Designing a minibinder against an HPr family phosphocarrier protein

The site on this target, an HPr family phosphocarrier protein from Eubacteriales, poses a problem of mixed chemistry. Proline-rich loops and helical segments put nonpolar side chains beside charged ones, and a binder has to cover the former without stranding the latter. All structures and outcomes here are computational predictions, and none has been measured experimentally.

Target sequence: MLTKQLDIMAPYRPLPISYLIQTARDFSCTILIQSVSTTIDVKDYDAMQKDFEPDGKRLIFYLSGCDEREAERKISRIFQV

Starting minibinder, 78 residues: SEKEAQKKILKIEKELEKIFKKHGIKIEKKGKGPNYFLGDYLFLVMKFYGVESLKELLELVEEKGPKEIFEEFIKKIQ

Computed backbone of the complex, before any changes:
């Protein structure tokens, strides 16, 4: 299992929910993101749209599966500046 | 630096919002928290131009200007 922490540019910044979901769905590993009240499956469109709420200036992902390294690299690259 | 890149990203988001308003495209809140709609469009622009990172997007916008980049994208989604 990998834990990946990404700094976002500002609290409450618009996030690429649809793009992130589509990216996560390319991988077989379980991908969770830390929300304020619970962890959310990044591949679950309804949960991400309704319940995901970043806390502060960070995104925290939990990845577990055979392609977890590739998933981590792809997700990290999206936010690279 | 990362802080400078962050400021540039905020600027291009404001430009995108201006251009959307100019074309009569409403920006609506989806879900809880901040305006996720605008963020989704920024990353859809990345997909449209075939760039894989915000760094590459910033470089593209600096080369061609935000008006050309976002106007061409808007033509495709309409």
């Amino acid at each position: 299992m990998l834990t990946k922490q990404l700094d976002i540019m500002a609290p409450y910044r618009p996030l690429p929910i649809s793009y992130l979901i589509q990216t996560a769905r390319d991988f077989s590993c379980t991908i969770l993101i830390q929300s304020v009240s619970t962890t959310i499956d990044v591949k679950d469109y309804d949960a991400m749209q309704k319940d995901f709420e970043p806390d502060g200036k960070r995104l925290i992902f939990y990845l577990s599966g055979c392609d977890e390294r590739e998933a981590e690299r792809k997700i990290s690259r999206i936010f690279q500046v | 630096s990362e802080k400078e890149a962050q400021k540039k990203i905020l600027k291009i988001e404001k430009e995108l919002e201006k251009i959307f308003k100019k074309h009569g495209i409403k920006i609506e809140k989806k879900g809880k928290g901040p305006n996720y709609f605008l963020g989704d469009y920024l990353f859809l622009v990345m997909k449209f131009y075939g760039v894989e990172s915000l760094k590459e997007l910033l470089e593209l916008v600096e080369e061609k200007g935000p008006k050309e980049i976002f106007e061409e994208f808007i033509k495709k989604i309409q």

Each variant is compared with its parent, the best design so far. The first parent is the starting design, which the model cannot place reliably on the target.

Variant 1. Calculations indicate that K30N, Y36V and K55F disfavor complex formation. They remove positive charges from a binder loop and helix 3, and an aromatic ring from helix 2. Neither parent nor variant has a dependable pose, so contacts cannot explain the decline.

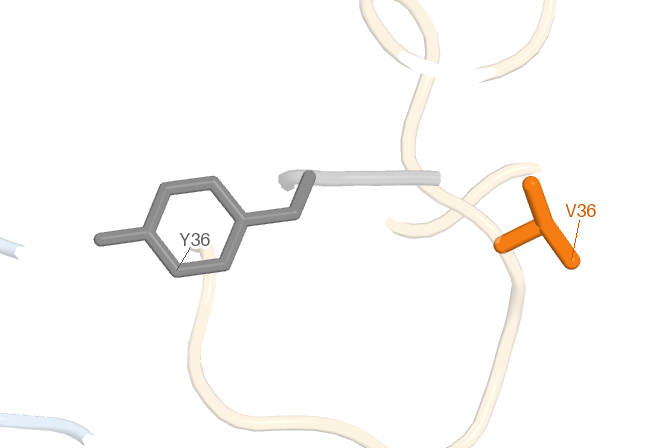
Y36V, with the old binder laid onto the new pose and no target residue near enough to draw; close-ups show old side chains in gray, new ones in orange and target residues in blue. Each close-up shows one of several predicted models, with close polar atoms joined by dashes; the text follows the consensus of the predictions, so the two can differ.

Variant 2. With Y36Q, D40Y and K47Q, the binder is predicted to bind less strongly. Helix 2 loses an acid and a base, and its tyrosine moves one turn along. The placement remains uncertain, and the starting design stays the parent.

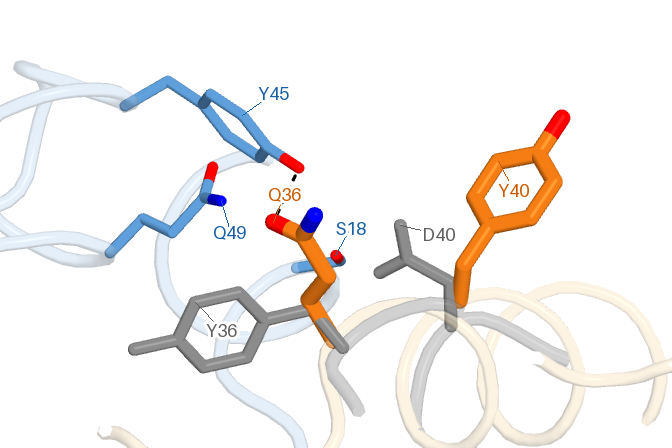
Y36Q and D40Y near target Ser18, Tyr45 and Gln49, with the old binder laid onto the new pose.

Variant 3. P34A, L38I and E52R seem to diminish predicted affinity. They relax one binder loop, add a β-branched residue to helix 2 and reverse a charge in another loop. Again there is no trustworthy interface from which to read a cause.

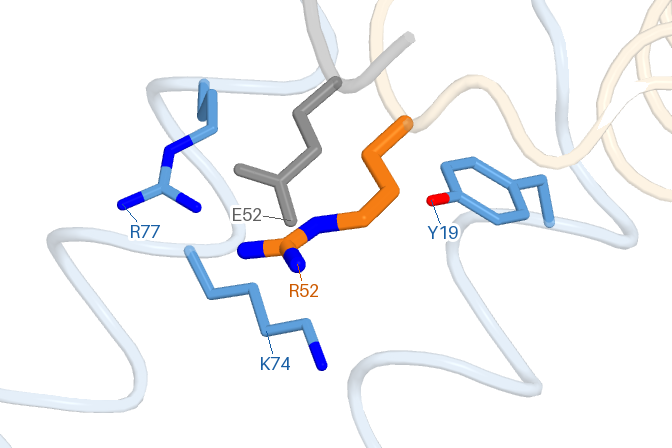
E52R with target Tyr19, Lys74 and Arg77.

Variant 4. For Q6L, G39S and K47S, the computed call is better, and a well-defined pose emerges. Binder Leu6, in helix 1, packs against target Pro11, Arg13 and Val81. In helix 2, Ser39 rests on target Pro14, Leu15 and Pro16 and hydrogen-bonds to the Leu15 backbone, while Ser47 only grazes target Tyr19. Leucine plausibly suits its largely nonpolar patch better than glutamine, and serine is small enough to sit close to the loop, though no mutation is tested alone. This variant becomes the parent.

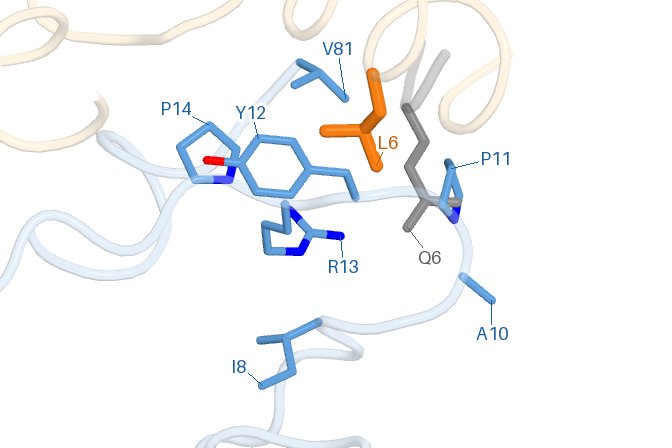
Q6L among target residues including Pro11, Arg13 and Val81.

Variant 5. Next come A5G, L6P and L10Y, all in helix 1. They are predicted to hurt binding. In the parent, Ala5 touches target Val81, Leu6 fills the patch beside it, and Leu10 brushes target Tyr12. The variant has no reliable pose, perhaps because adjacent glycine and proline destabilize the helix that presents these side chains.

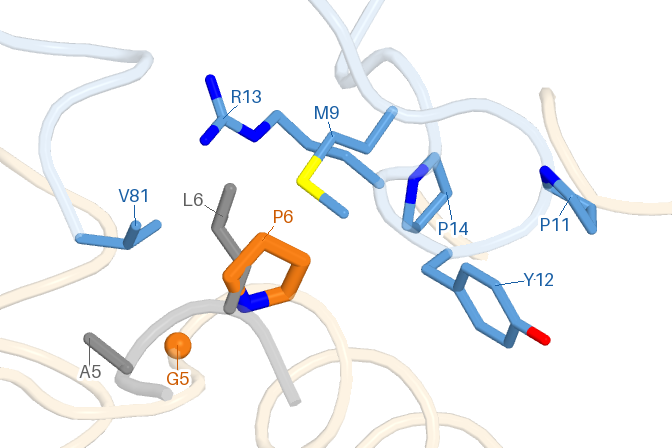
L6P and A5G with target residues including Pro11, Arg13 and Val81.

Variant 6. In this model, N35D, S47L and E52K leave the binder much worse at binding, with no settled pose. Binder Asn35 has no steady contact to lose and Ser47 very little, but Glu52 forms a salt bridge with target Arg77. Lysine would face that arginine with a like charge, making it the likeliest culprit.

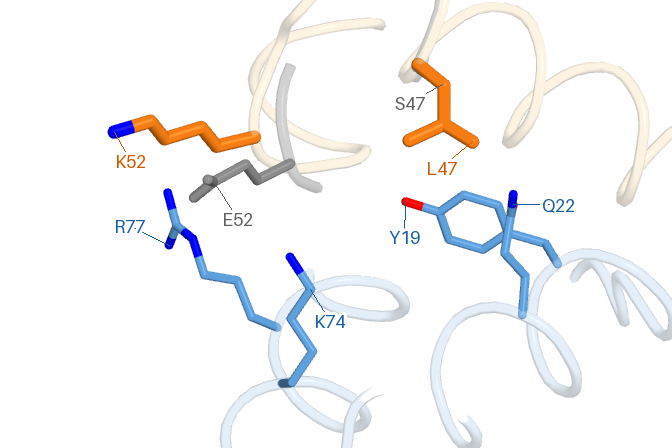
E52K and S47L laid onto the parent's pose, near target Tyr19, Lys74 and Arg77.

Variant 7. Calculations indicate that A5E, D40H and K55Q strongly disfavor the complex, whose pose becomes uncertain. The parent's Asp40 hydrogen-bonds to the backbone of target Ile17, Ser18 and Tyr19, and to the Ser18 side chain. A carboxylate suits the exposed amides at the start of a helix, an arrangement histidine probably cannot reproduce. Binder Ala5 and Lys55 both touch target Val81, so their mutations may also contribute.

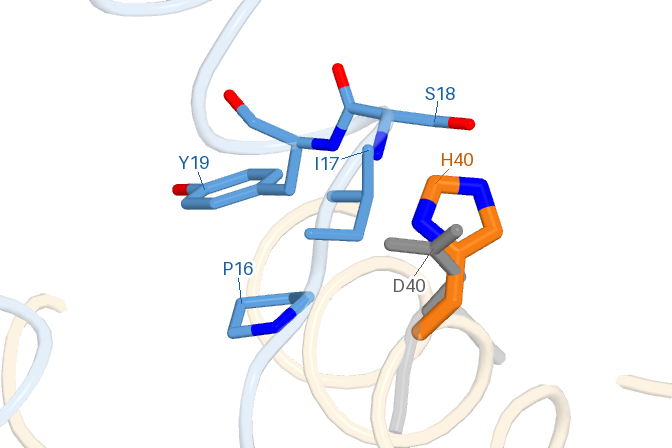
D40H laid onto the parent's pose, beside target Pro16, Ile17, Ser18 and Tyr19.

Variant 8. Given L10H, E52M and K55L, the binder is expected to bind less strongly, and it loses its clear placement. Methionine cannot keep Glu52's salt bridge to target Arg77. Binder Leu10 has little contact to forfeit. Lys55 packs on target Val81 and pairs with Gln80 through backbone atoms that leucine also has, so the missing charge at 52 is the simpler explanation.

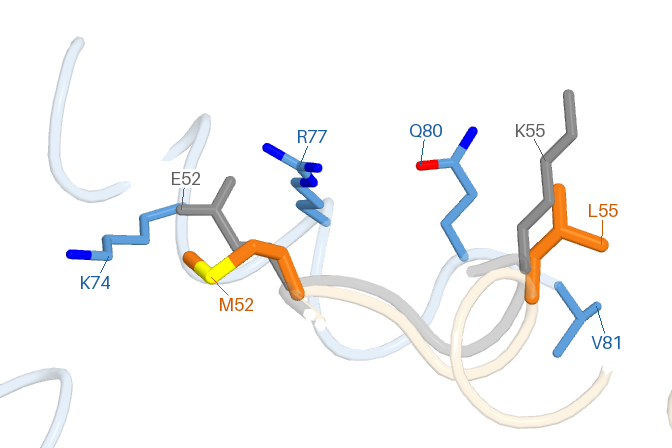
E52M and K55L with target Lys74, Arg77, Gln80 and Val81.

Variant 9. E2I, E13Q and E52D seem to diminish predicted affinity sharply, leaving no dependable pose. Isoleucine removes the salt bridge from binder Glu2 to target Arg13, while binder Glu13 only skims target Pro14. Aspartate at 52 keeps the charge but may fall short of target Arg77. Both arginine pairings could therefore suffer at once.

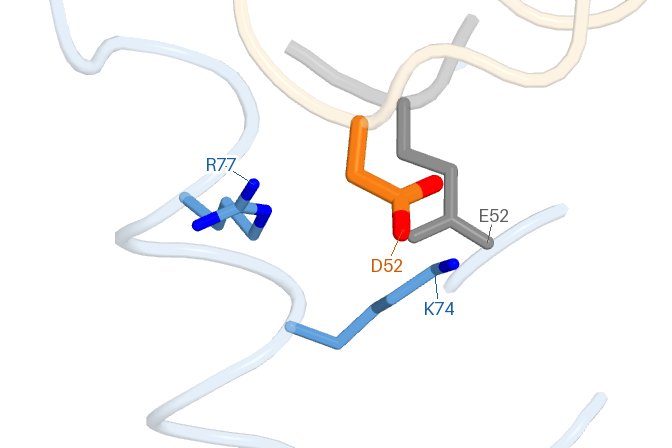
E52D with target Lys74 and Arg77.

Variant 10. For E2D, F43M and L54I, the computed call is much worse, and the pose is unresolved. The acid facing target Arg13 gets shorter, and binder Phe43 gives up the ring that lies against target Pro16, Tyr19 and Ile78. Leu54, which packs on target Phe79 and Val81 and pairs with the Gln80 backbone, becomes β-branched. Such conservative changes suggest that shape and reach matter here.

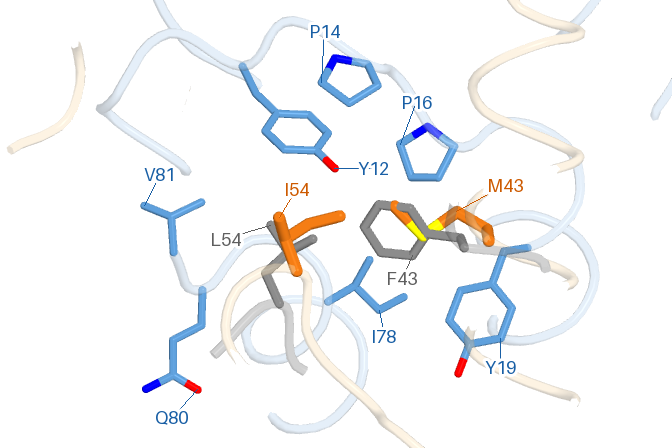
L54I and F43M with target residues including Pro16, Tyr19, Ile78 and Val81.

Variant 11. Consider A5F, S39I and F43L. They are predicted to hurt binding severely, and the model no longer settles on a pose. Binder Ala5 lies against target Val81 and Ser39 against the Pro14–Pro16 stretch, so larger residues may crowd both spots. Leucine at 43 also offers target Pro16, Tyr19 and Ile78 less surface than phenylalanine does.

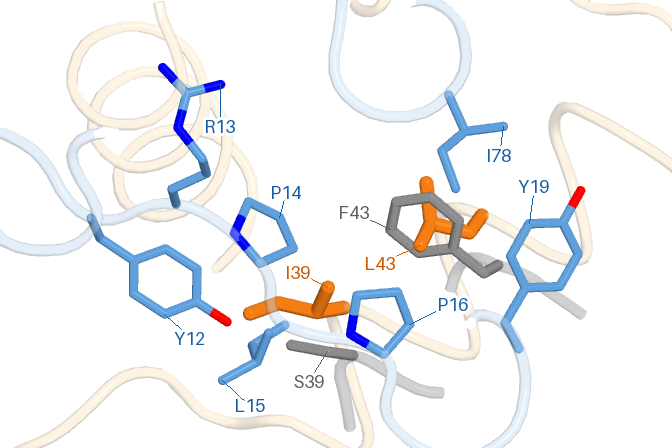
F43L and S39I laid onto the parent's pose, with target residues including Pro14, Leu15, Pro16 and Tyr19.

Variant 12. In this model, G33K, S47D and K67E leave the binder much better at binding. Where Gly33 has no steady contact, Lys33 reaches from its loop to form a salt bridge with target Glu53. Asp47 hydrogen-bonds to and packs against target Tyr19, which serine merely grazes. Position 67, in helix 4, has no steady contact before or after. Binder Leu44 and Met46 gain packing on target Tyr19 and Ile78 respectively, although Ser39 loses its hydrogen bond. The new polar pairings probably help seat the binder, but their shares cannot be separated. This variant becomes the parent.

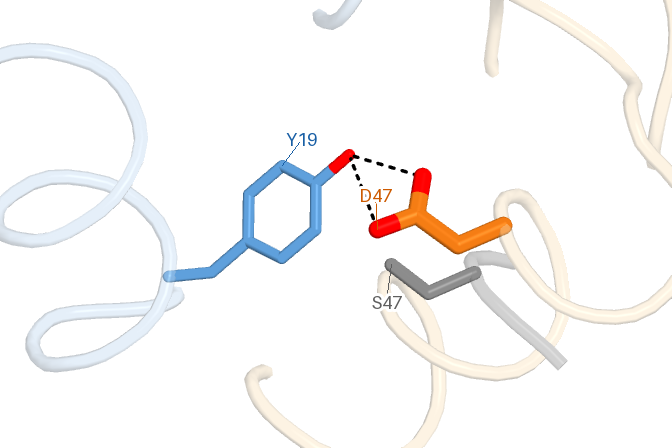
S47D with target Tyr19.

Variant 13. Calculations indicate that K3A, P34A and Y36H strongly disfavor complex formation. Binder position 3 gives up target Pro11 and barely reaches Met9, and position 34 loses target Tyr12. His36 keeps target Leu15 and Ile17, trades Pro54 for Pro14 and gains a hydrogen bond to the Leu15 backbone. That bond apparently cannot offset the wider losses, which include binder Glu2's salt bridge and helix 1 packing on target Pro11 and Pro14.

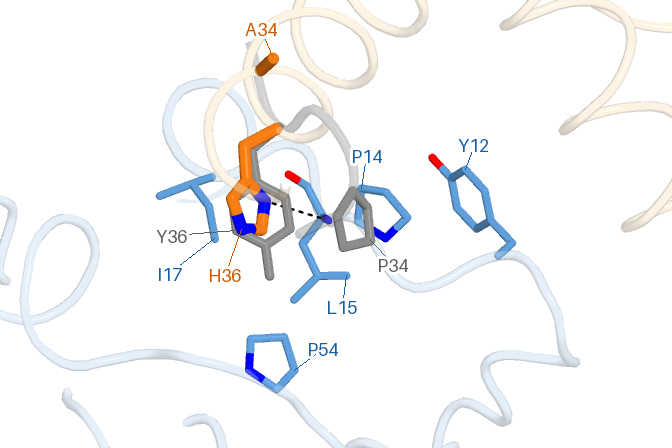
Y36H and P34A with target Tyr12, Pro14, Leu15, Ile17 and Pro54.

Variant 14. With F43W, M46L and L54F, the binder is predicted to bind far less strongly, and its pose shifts. Trp43 retains most of phenylalanine's partners but exchanges target Phe79 for Arg77. Position 46 lets go of target Ile78. Phe54 lands on target Arg13, abandoning leucine's packing on Phe79 and Val81 and its backbone bonds to Ile78 and Gln80. The larger rings may not fit against the target's C-terminal end.

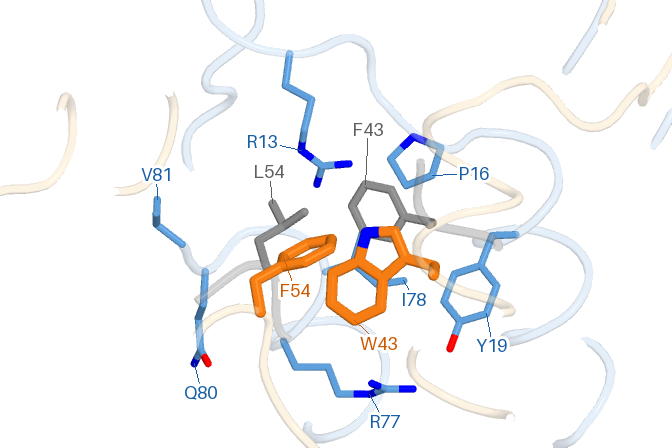
F43W and L54F with target residues including Arg13, Tyr19, Arg77 and Ile78.

Variant 15. K3G, L6M and L44Y seem to diminish predicted affinity. Gly3 loses target Pro11, Met6 touches target Ala10 instead of leucine's patch, and Tyr44 leaves target Tyr19. The binder shifts, breaking Glu2's salt bridge and bringing its Lys29 near the like-charged target Arg13. Weakened anchoring of helix 1 is one plausible cause.

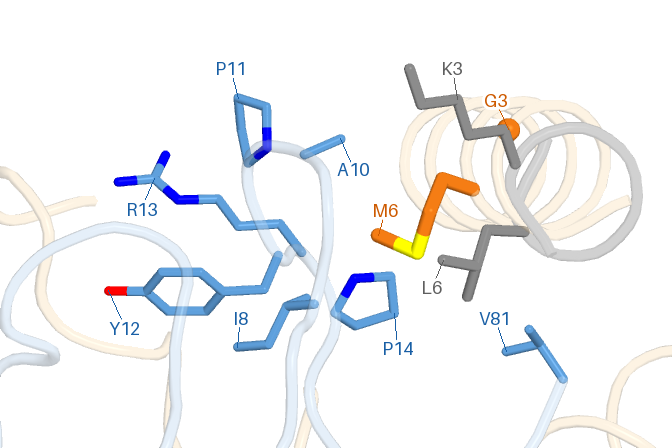
L6M and K3G with target residues including Ala10, Pro11, Arg13 and Val81.

Variant 16. For L10E, F37D and S39G, the computed call is much worse. Binder position 10 no longer packs on target Tyr12, position 37 loses a faint touch on Gln49, and Gly39 hardly reaches Pro16. In the displaced pose, binder Asp47 finds target Arg77, but Glu2 and Lys3 lose their partners. Swapping hydrophobic residues for acids and putting glycine in helix 2 may weaken both interface and fold.

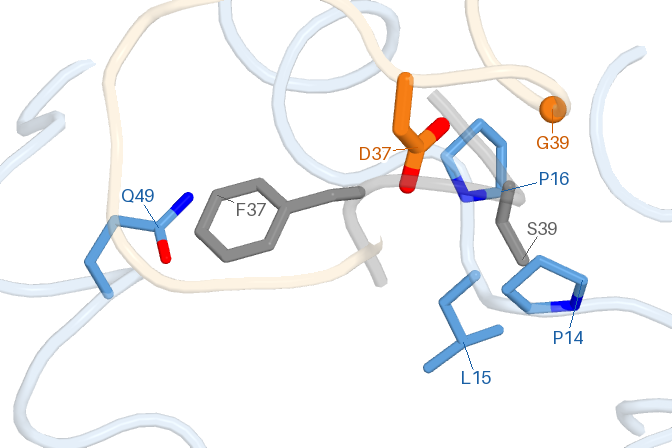
S39G and F37D with target Pro14, Leu15, Pro16 and Gln49.

Variant 17. Take E2K, I9M and P34V. They are predicted to hurt binding greatly, and no reliable pose remains. Lysine replaces the acid paired with target Arg13, which probably turns attraction into repulsion. The packing of binder Ile9 on target Pro14 and of Pro34 on target Tyr12 may suffer too.

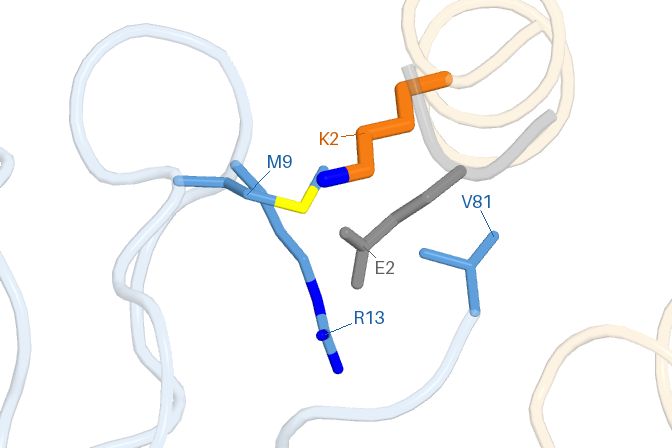
E2K with target Met9, Arg13 and Val81.

The best design overall is variant 12, which has a well-defined modelled interface and is predicted to bind far better than the start. It carries Q6L, G33K, G39S, K47D and K67E.

Final sequence: SEKEALKKILKIEKELEKIFKKHGIKIEKKGKKPNYFLSDYLFLVMDFYGVESLKELLELVEEKGPEEIFEEFIKKIQ

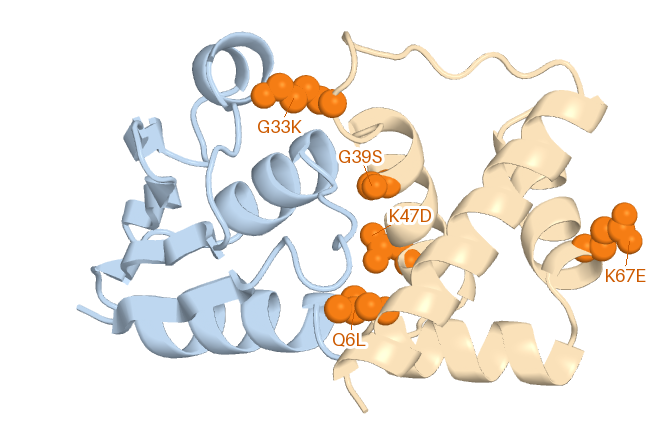
The final complex, with the target in pale blue, the binder in pale orange and side chains that differ from the start as orange spheres.

The predictions favor a closely fitted nonpolar surface supported by matched charges, though every mutation is tested in combination, so individual preferences are inferred. On the binder, Leu6, Ile9, Leu10 and Pro34 cover the target's Pro11–Pro14 loop, and Tyr36 covers Leu15, Ile17 and Pro54. Phe43 supplies a ring against target Pro16, Tyr19, Ile78 and Phe79. Leu54 and Lys55 hold the target's C-terminal end through packing and backbone hydrogen bonds. Positions 5 and 39 appear to need small side chains, alanine and serine respectively.

For polar contacts, the predictions favor aspartate at 40 for the backbone of target Ile17–Tyr19, aspartate at 47 for Tyr19, glutamates at 2 and 52 for Arg13 and Arg77, and lysine at 33 for Glu53. They argue against shortening, neutralizing or reversing those glutamates, putting glycine or proline into the contact helices, crowding the small positions, and reshaping Phe43 or Leu54.